The starting design is an antibody Fv directed at a secretion system C-terminal sorting domain-containing protein from Bacteroidota.

Target sequence: MLRFGTEIVNFIQNNNIMKQKLLFLFFLISSFVFSQTTHQYPWNMQSTNQTINIEIGDTVVWTWGSGTHNLISTGGVESFDSGYHGTGHVFSHTFNLVGSTTFTCSPHASMYGVVNVTDPLSVNDYNIIQLDVYPNPAFDIVNIKLNTLNEDADLEIYNMLGKVVMKKSYDLNAESLSIDISEFATGVYILKVSNSESTSYKRFIKK

Starting design: VH: DVQLQESGPSLVKPSQTLSLTCSVTGDSITSDDWSWIRKFPGNRLEYMGFVSVDGSGNYNPSLKSRISITRDTSKNQYYLDLNSVTTEDTATYYCANNQLEYWGQGTLVTVSA VL: DIVLTQSPATLSVTPGNSVSLSCRASQSISDHLHWYQQKSHESPRLLIKYASTRESGIPSRFSGSGSGTDFTLSINSVETEDFGMYFCQQSRRMPWTFGGGTKLEIK

The two are predicted to dock like this:
Amino acid sequence: MLRFGTEIVNFIQNNNIMKQKLLFLFFLISSFVFSQTTHQYPWNMQSTNQTINIEIGDTVVWTWGSGTHNLISTGGVESFDSGYHGTGHVFSHTFNLVGSTTFTCSPHASMYGVVNVTDPLSVNDYNIIQLDVYPNPAFDIVNIKLNTLNEDADLEIYNMLGKVVMKKSYDLNAESLSIDISEFATGVYILKVSNSESTSYKRFIKK
Amino acid sequence: DVQLQESGPSLVKPSQTLSLTCSVTGDSITSDDWSWIRKFPGNRLEYMGFVSVDGSGNYNPSLKSRISITRDTSKNQYYLDLNSVTTEDTATYYCANNQLEYWGQGTLVTVSA
Amino acid sequence: DIVLTQSPATLSVTPGNSVSLSCRASQSISDHLHWYQQKSHESPRLLIKYASTRESGIPSRFSGSGSGTDFTLSINSVETEDFGMYFCQQSRRMPWTFGGGTKLEIK
């Protein structure tokens, strides 16, 4: 009935784990804040279709040219309003949400723009190998189509036993690739295409 | 300090052009936008438009192509021209700075045959 | 155009009492709402800018509040020099527009 010592040890251990988790969280927060960048833009009667592309956590700083202007968000993921100010005013906003925010000067229809915020840690669809194999089923030839890549890729074909039956390098200068499979036994095959960053698989049937 | 004063005729005939001058002292008209506002009988206020810092005119769509707001930087003056007036354009006309902080005293313009 | 609806149209008050004037916008204007006073034979006078910021030289008995579509001008302990017309004005979208006004008169 006396589990009192176990509960004390568990409390002490949980307290130490909490301190370690809190320290790790502070480390992560510090690393995140370290990557911020500030972007400078004018805000004047020539600020037409001002297109600003930044990363999450970045700050945009606008500096007023001549005249009286406001800078107010008109749609999108963030909200801000500078109020009306004269020449030389400085307004800044730190963007913490992925997406777009449009903005304008209310009395000056020619003054408008958009801030597009991306997160470089979550975007890698440009590096994904998009692989297609046709015809499927195939008889004597299988055609391989890849998206545009930024490096050479390795092609391997496996049979159902996991044995590699073909290896080939895909050259960035090649437009398409056809593989002679007339000597392959009838069955199911797996095509693997890989580079330094990603791997894709496609199954095809040889008849 | 900034002062604005309207001047022009107090009586205009229908179909003519109403022309007013705003004289600005205490600030340069080239550094900001400058507005015209009118107040109808019955206390309805209408923002008419402004001349922008770049010299371009910007107008309330309700006035369509009848309105022109221009400036003469050498005289530190800006102007209202309202074409093809009718009796419905009878109002007290005010000039004002961009933020409507400083107003002229207003000038009553009557449109009557 | 953004319509500003002021109420009441007329407000009678004994000096020393407090009053509130209403302005309602037909769509959100954030805090881009300004209040003006116009006495007989005078030009409009800016009282409150951006819903709640008192203009320099305006007595502290005037205050403004609100955001979005509903705005209030409050006058604590009304004085005889306060009677006249009160207008709200929005600067969120061109054309800028004014409310129809509230007449404050001494009871």

Binder residues are marked HC (heavy chain) or LC (light chain) and numbered sequentially along each chain, without an antibody numbering scheme. Unmarked residues are the target's. All structures and binding outcomes here are computed, not measured.

The Fv sits mostly on target loops. HC D33 hydrogen bonds to H108, HC F50 lies against P107 and H108, and HC V53 meets M45 and G67. HC D32, HC N98 and HC Q99 gather around T68, while HC Q99, LC Y50 and LC S91 contact Y84.

## Mutant 1: HC D33N/F50M

HC D33N/F50M is predicted to be strongly affinity-lowering. The mutations remove the charge from a hydrogen-bond partner of H108 and replace the ring against P107 and H108 with a flexible chain. The mutant cannot be placed reliably on the target, and either loss could be responsible.

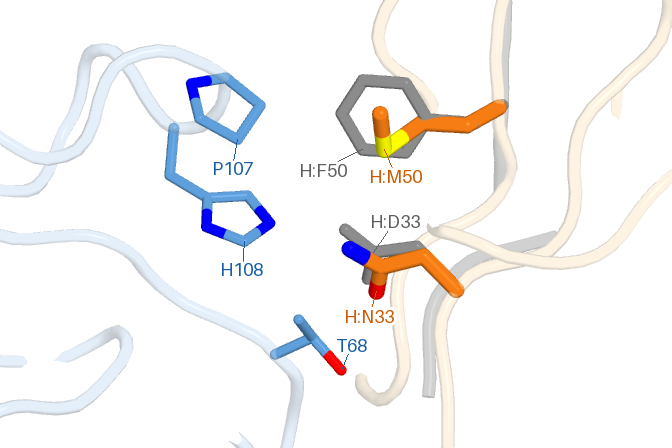
HC D33N/F50M laid onto the earlier pose near T68, P107 and H108, with old side chains gray, new ones orange and target residues blue. Here and below, any dashes link polar atoms that lie close in one sampled model; the discussion ignores those that don't recur across predictions.

## Mutant 2: HC V53F

With HC V53F, predicted engagement fades sharply relative to the starting design. Valine fits against M45 and G67, whereas phenylalanine gives no dependable binding position. A side chain beside a glycine lies close to the target backbone, so there may be too little room for a rigid ring.

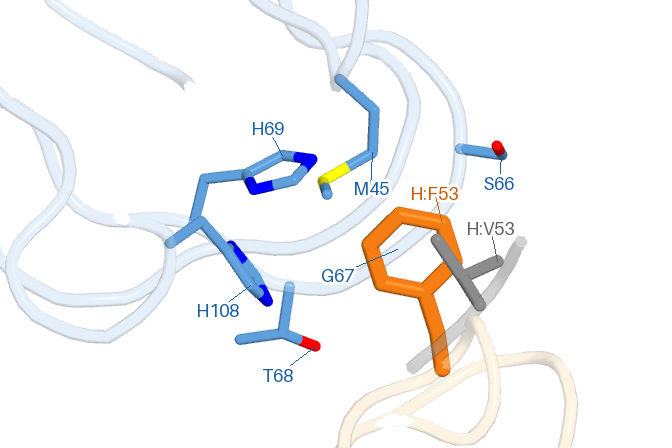
HC V53F beside target M45, S66, G67, T68, H69 and H108.

## Mutant 3: HC D54R/LC D31E

HC D54R/LC D31E yields a binder expected to grip far less firmly than the starting design. HC D54 only grazes M45, and arginine brings extra length and the opposite charge. LC D31 sits near the negative D81, a likely repulsion that glutamate would retain. No trustworthy pose emerges to show which matters.

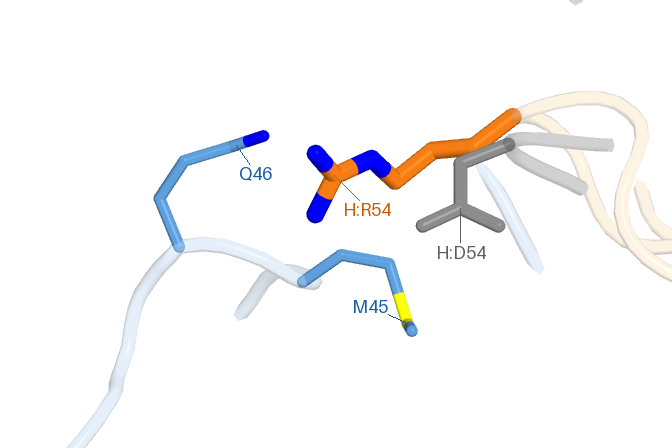
HC D54R near target M45 and Q46.

## Mutant 4: HC D33S/F50L

Predicted binding under HC D33S/F50L is severely impaired, and the Fv's placement is uncertain. Serine is shorter than aspartate and uncharged, and leucine lacks a flat face for P107 and H108. This second loss at the same pair suggests that the acid, the ring or both matter. The starting design stays in place.

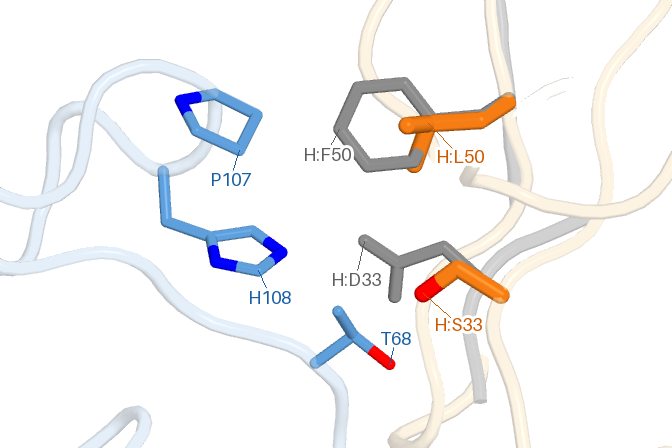
HC D33S/F50L laid onto the earlier pose, with target T68, P107 and H108.

## Mutant 5: HC Q99L

In summary, HC Q99L is a predicted improvement. Glutamine rests against T68 and Y84; leucine keeps both contacts and adds H85. A nonpolar side chain plausibly suits these rings and the threonine methyl better than an amide, which is costly to bury without hydrogen bonds.

The pose also shifts, so the benefit may be distributed. HC S52 gains a hydrogen bond to H108, HC D33 meets T68, and HC D54 settles against M45. LC D31 escapes the like charge of D81, while HC F50 loses H108 and LC R92 loses a backbone hydrogen bond to S106. This becomes the best design so far.

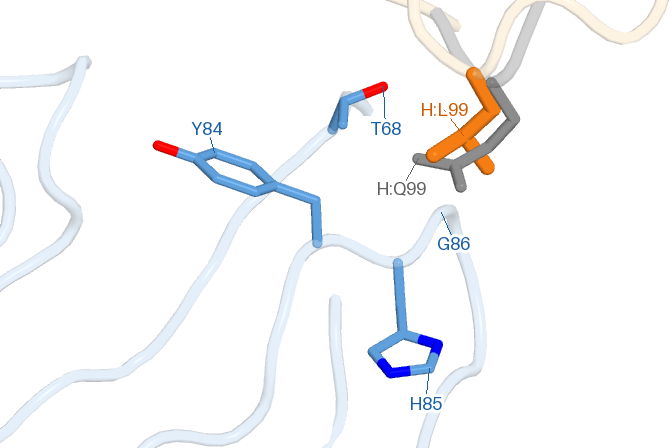
HC Q99L with the old binder laid onto the new pose, near target T68, Y84, H85 and G86.

## Mutant 6: HC D54G/LC R93N

HC D54G/LC R93N is computed to be affinity-lowering against the HC Q99L design. Glycine gives up the M45 contact, and the nearby bond from HC S52 to H108 disappears, perhaps because the loop loosens. LC position 93 has no steady contact before or after, which points toward the HC mutation without isolating it.

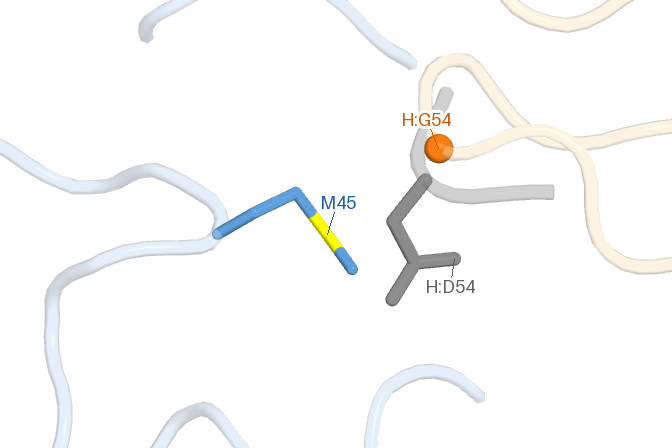
HC D54G beside target M45.

## Mutant 7: HC L99A/LC S91G

The HC L99A/LC S91G mutant's engagement is predicted to fade greatly, leaving no reliable pose. Alanine is probably too short to span T68, Y84 and H85 as leucine does. LC S91 only brushes Y84 at this stage, though glycine could add unhelpful flexibility there.

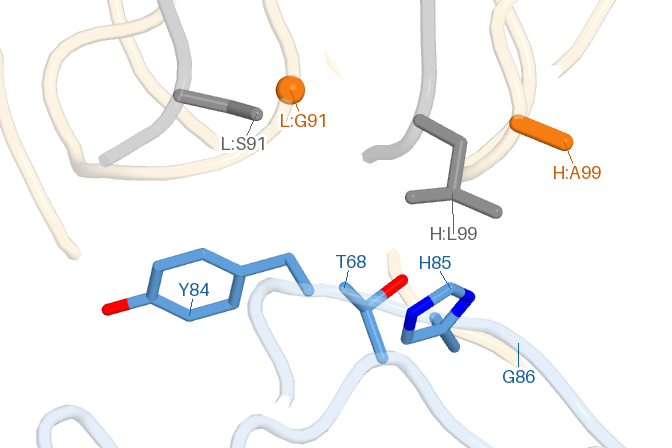
HC L99A/LC S91G with target T68, Y84, H85 and G86.

## Mutant 8: HC D54P/N98R

HC D54P/N98R gives a modelled grip much weaker than that of the best design so far. HC D54 lies against M45, where proline could distort the loop. HC N98 lies against T68, where a long, charged arginine could crowd the interface. Without a credible bound structure, both remain conjectures.

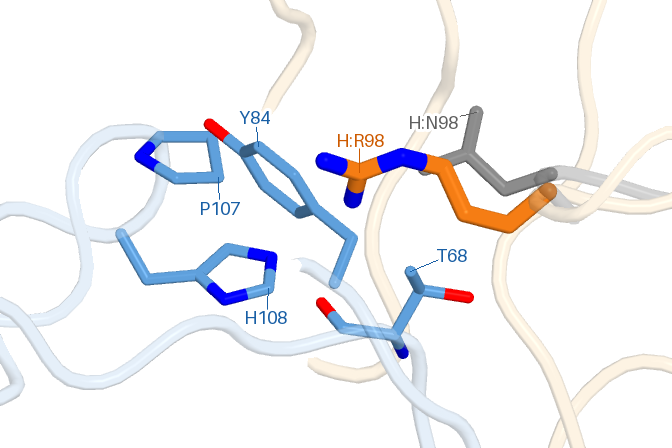
HC N98R laid onto the earlier pose, among target T68, Y84, P107 and H108.

## Mutant 9: HC D32Y/F50R

Under HC D32Y/F50R, computed binding is heavily impaired, with no convincing placement. A bulky tyrosine replaces the aspartate that hydrogen bonds to T68, and a positive charge replaces the ring on nonpolar P107. Each replacement of HC F50 so far accompanies a large loss, but always alongside another mutation.

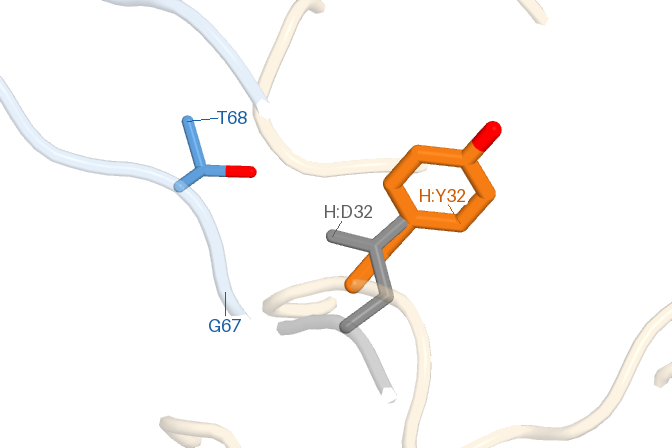
HC D32Y near target G67 and T68.

## Mutant 10: HC T30N

The prediction for HC T30N amounts to a neutral change. Threonine and asparagine both just skim S66, so this edge position seems indifferent between two small polar side chains. The mutation is not carried forward.

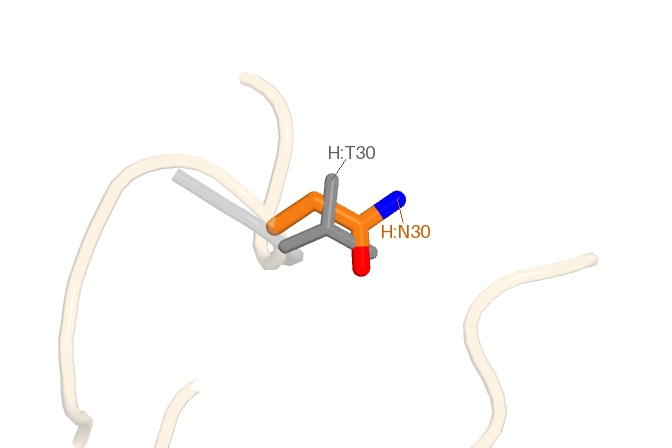
HC T30N, with no target residue close enough to be drawn.

## Mutant 11: LC S91E

LC S91E is predicted to lower affinity. Glutamate lies against Y84, which serine hardly reaches, so the added contact does not explain the result. Partly burying a charge may cost more than the packing returns. The best design so far still carries only HC Q99L.

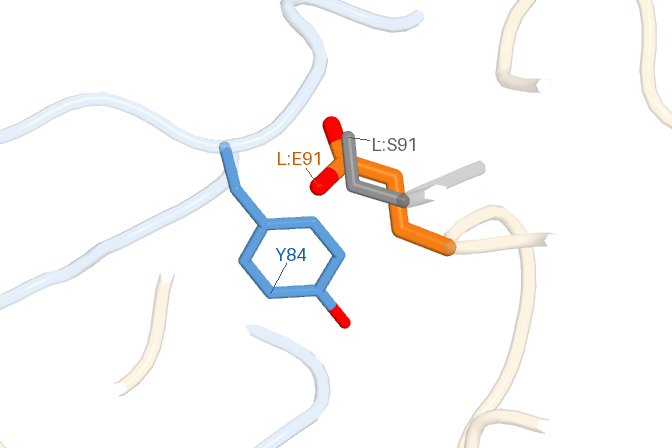
LC S91E beside target Y84.

## Mutant 12: HC N58H/LC H32N

With HC N58H/LC H32N, predicted engagement intensifies. HC N58 scarcely reaches P107, but histidine rests against it and hydrogen bonds to its backbone. LC H32, by contrast, contacts G83 and bonds to its backbone, whereas asparagine only grazes G83 and Y84. The gain at P107 plausibly outweighs that loss, though the smaller LC residue might itself ease the fit. Both mutations are carried forward.

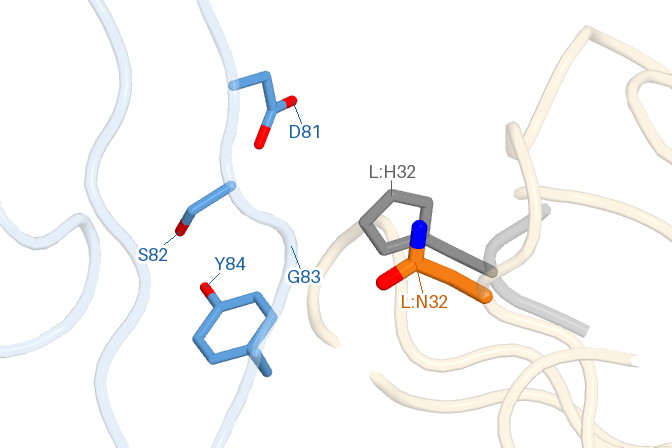
LC H32N near target D81, S82, G83 and Y84.

## Mutant 13: HC V53L/LC R92K

HC V53L/LC R92K yields a binder expected to grip about as firmly as the best design so far. HC position 53 trades M45 for S66 and G67. LC K92 still lies against D81, but a hydrogen bond to that residue's backbone replaces arginine's salt bridge.

Elsewhere, HC N98 bonds to T68, LC S91 forms a backbone-to-backbone hydrogen bond with Y84, and LC R93 meets I72, while HC L99 loses T68. The changes appear to cancel, and neither mutation is kept.

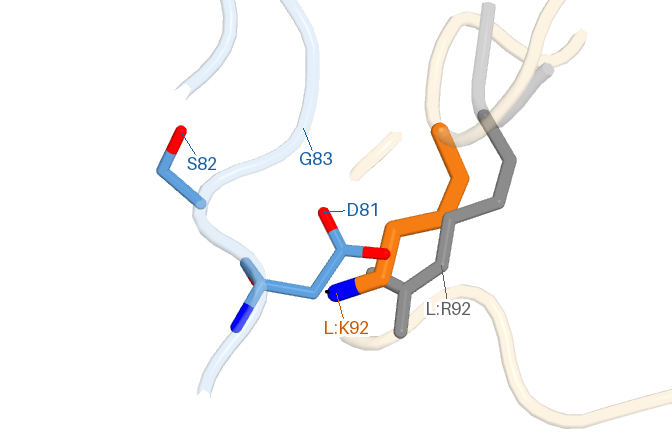
LC R92K beside target D81, S82 and G83.

## Mutant 14: LC R92K/W96F

Predicted binding under LC R92K/W96F is improved. Lysine again exchanges the D81 salt bridge for a bond to the D81 backbone, and LC S91 again pairs its backbone with that of Y84. LC W96 lies against Y84, and phenylalanine keeps this contact with a smaller ring.

The smaller ring may let Y84 seat more comfortably. Mutant 13, neutral with the same lysine, fits that idea, but it also changes HC V53, so the credit cannot be assigned cleanly. Both mutations join the best design so far.

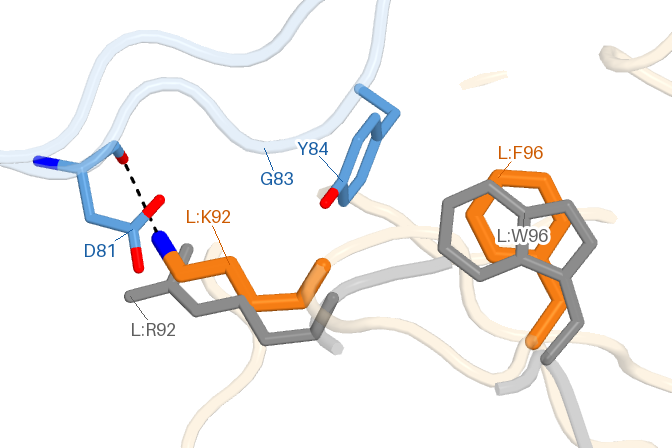
LC R92K/W96F with target D81, G83 and Y84.

## Mutant 15: HC L99D/LC Y50W

HC L99D/LC Y50W adds up to a large predicted setback. Leucine's packing against T68, Y84 and H85 dwindles to glancing contacts with T68, H85 and G86, consistent with a patch that prefers a nonpolar partner. Tryptophan stays against H85 but, lacking tyrosine's hydroxyl, loses the hydrogen bonds to H85 and the Y84 backbone. Both mutations may contribute.

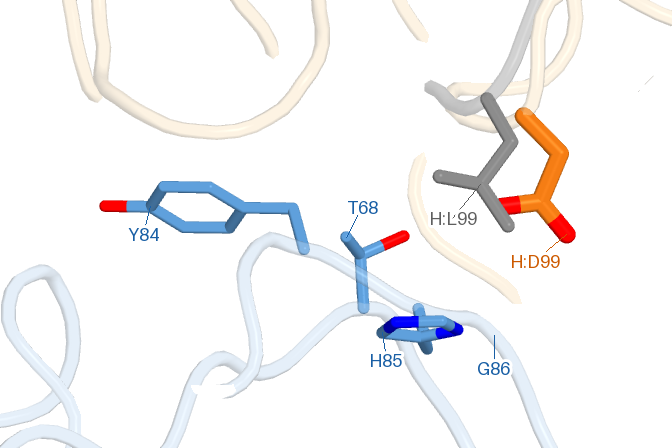
HC L99D among target T68, Y84, H85 and G86.

## Mutant 16: LC S91V

LC S91V is modelled as affinity-lowering. The backbone bond with Y84 survives, but HC L99 loses T68 and LC M94 loses Y84. The branched valine may nudge its neighbours out of position. Together with the glutamate result, this suggests little room beyond serine, which is retained.

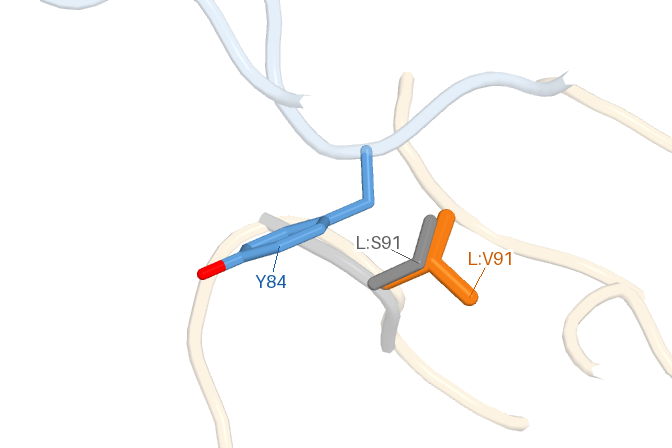
LC S91V beside target Y84.

## What the target wants

The best design overall carries HC N58H/Q99L and LC H32N/R92K/W96F. It is predicted to bind far better than the start, and its interface is modelled with confidence.

Final design: VH: DVQLQESGPSLVKPSQTLSLTCSVTGDSITSDDWSWIRKFPGNRLEYMGFVSVDGSGHYNPSLKSRISITRDTSKNQYYLDLNSVTTEDTATYYCANNLLEYWGQGTLVTVSA VL: DIVLTQSPATLSVTPGNSVSLSCRASQSISDNLHWYQQKSHESPRLLIKYASTRESGIPSRFSGSGSGTDFTLSINSVETEDFGMYFCQQSKRMPFTFGGGTKLEIK

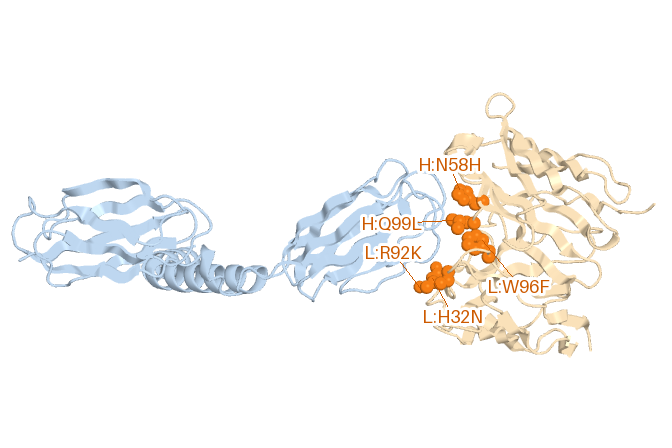
The whole final complex, with the target pale blue, the binder pale orange and side chains that differ from the start as orange spheres.

The predictions favor a binder built around Y84 and H85. The clearest preference is for a medium-sized nonpolar side chain at HC position 99, where leucine bridges both residues and T68. Around it, LC F96 and LC M94 offer Y84 nonpolar surfaces, LC Y50 hydrogen bonds to H85 and the Y84 backbone, and a small LC S91 pairs backbone to backbone with Y84. Nearby, positive side chains meet D81: LC K92 bonds to its backbone and LC R93 forms a salt bridge.

Across the rest of the site, the favored design sets the rings of HC F50 and HC H58 against P107. Short polar residues serve T68 (HC D33 and HC N98) and H108 (HC S52), while HC V53 and HC D54 cover M45. An aliphatic side chain appears to suit HC position 53.

The predictions argue most directly against phenylalanine at HC position 53 and glutamate or valine at LC position 91. More tentatively, because the evidence comes from paired mutations, they disfavor shrinking or charging HC L99, replacing HC D33, HC F50, HC D54 or LC Y50, and placing bulky side chains beside T68.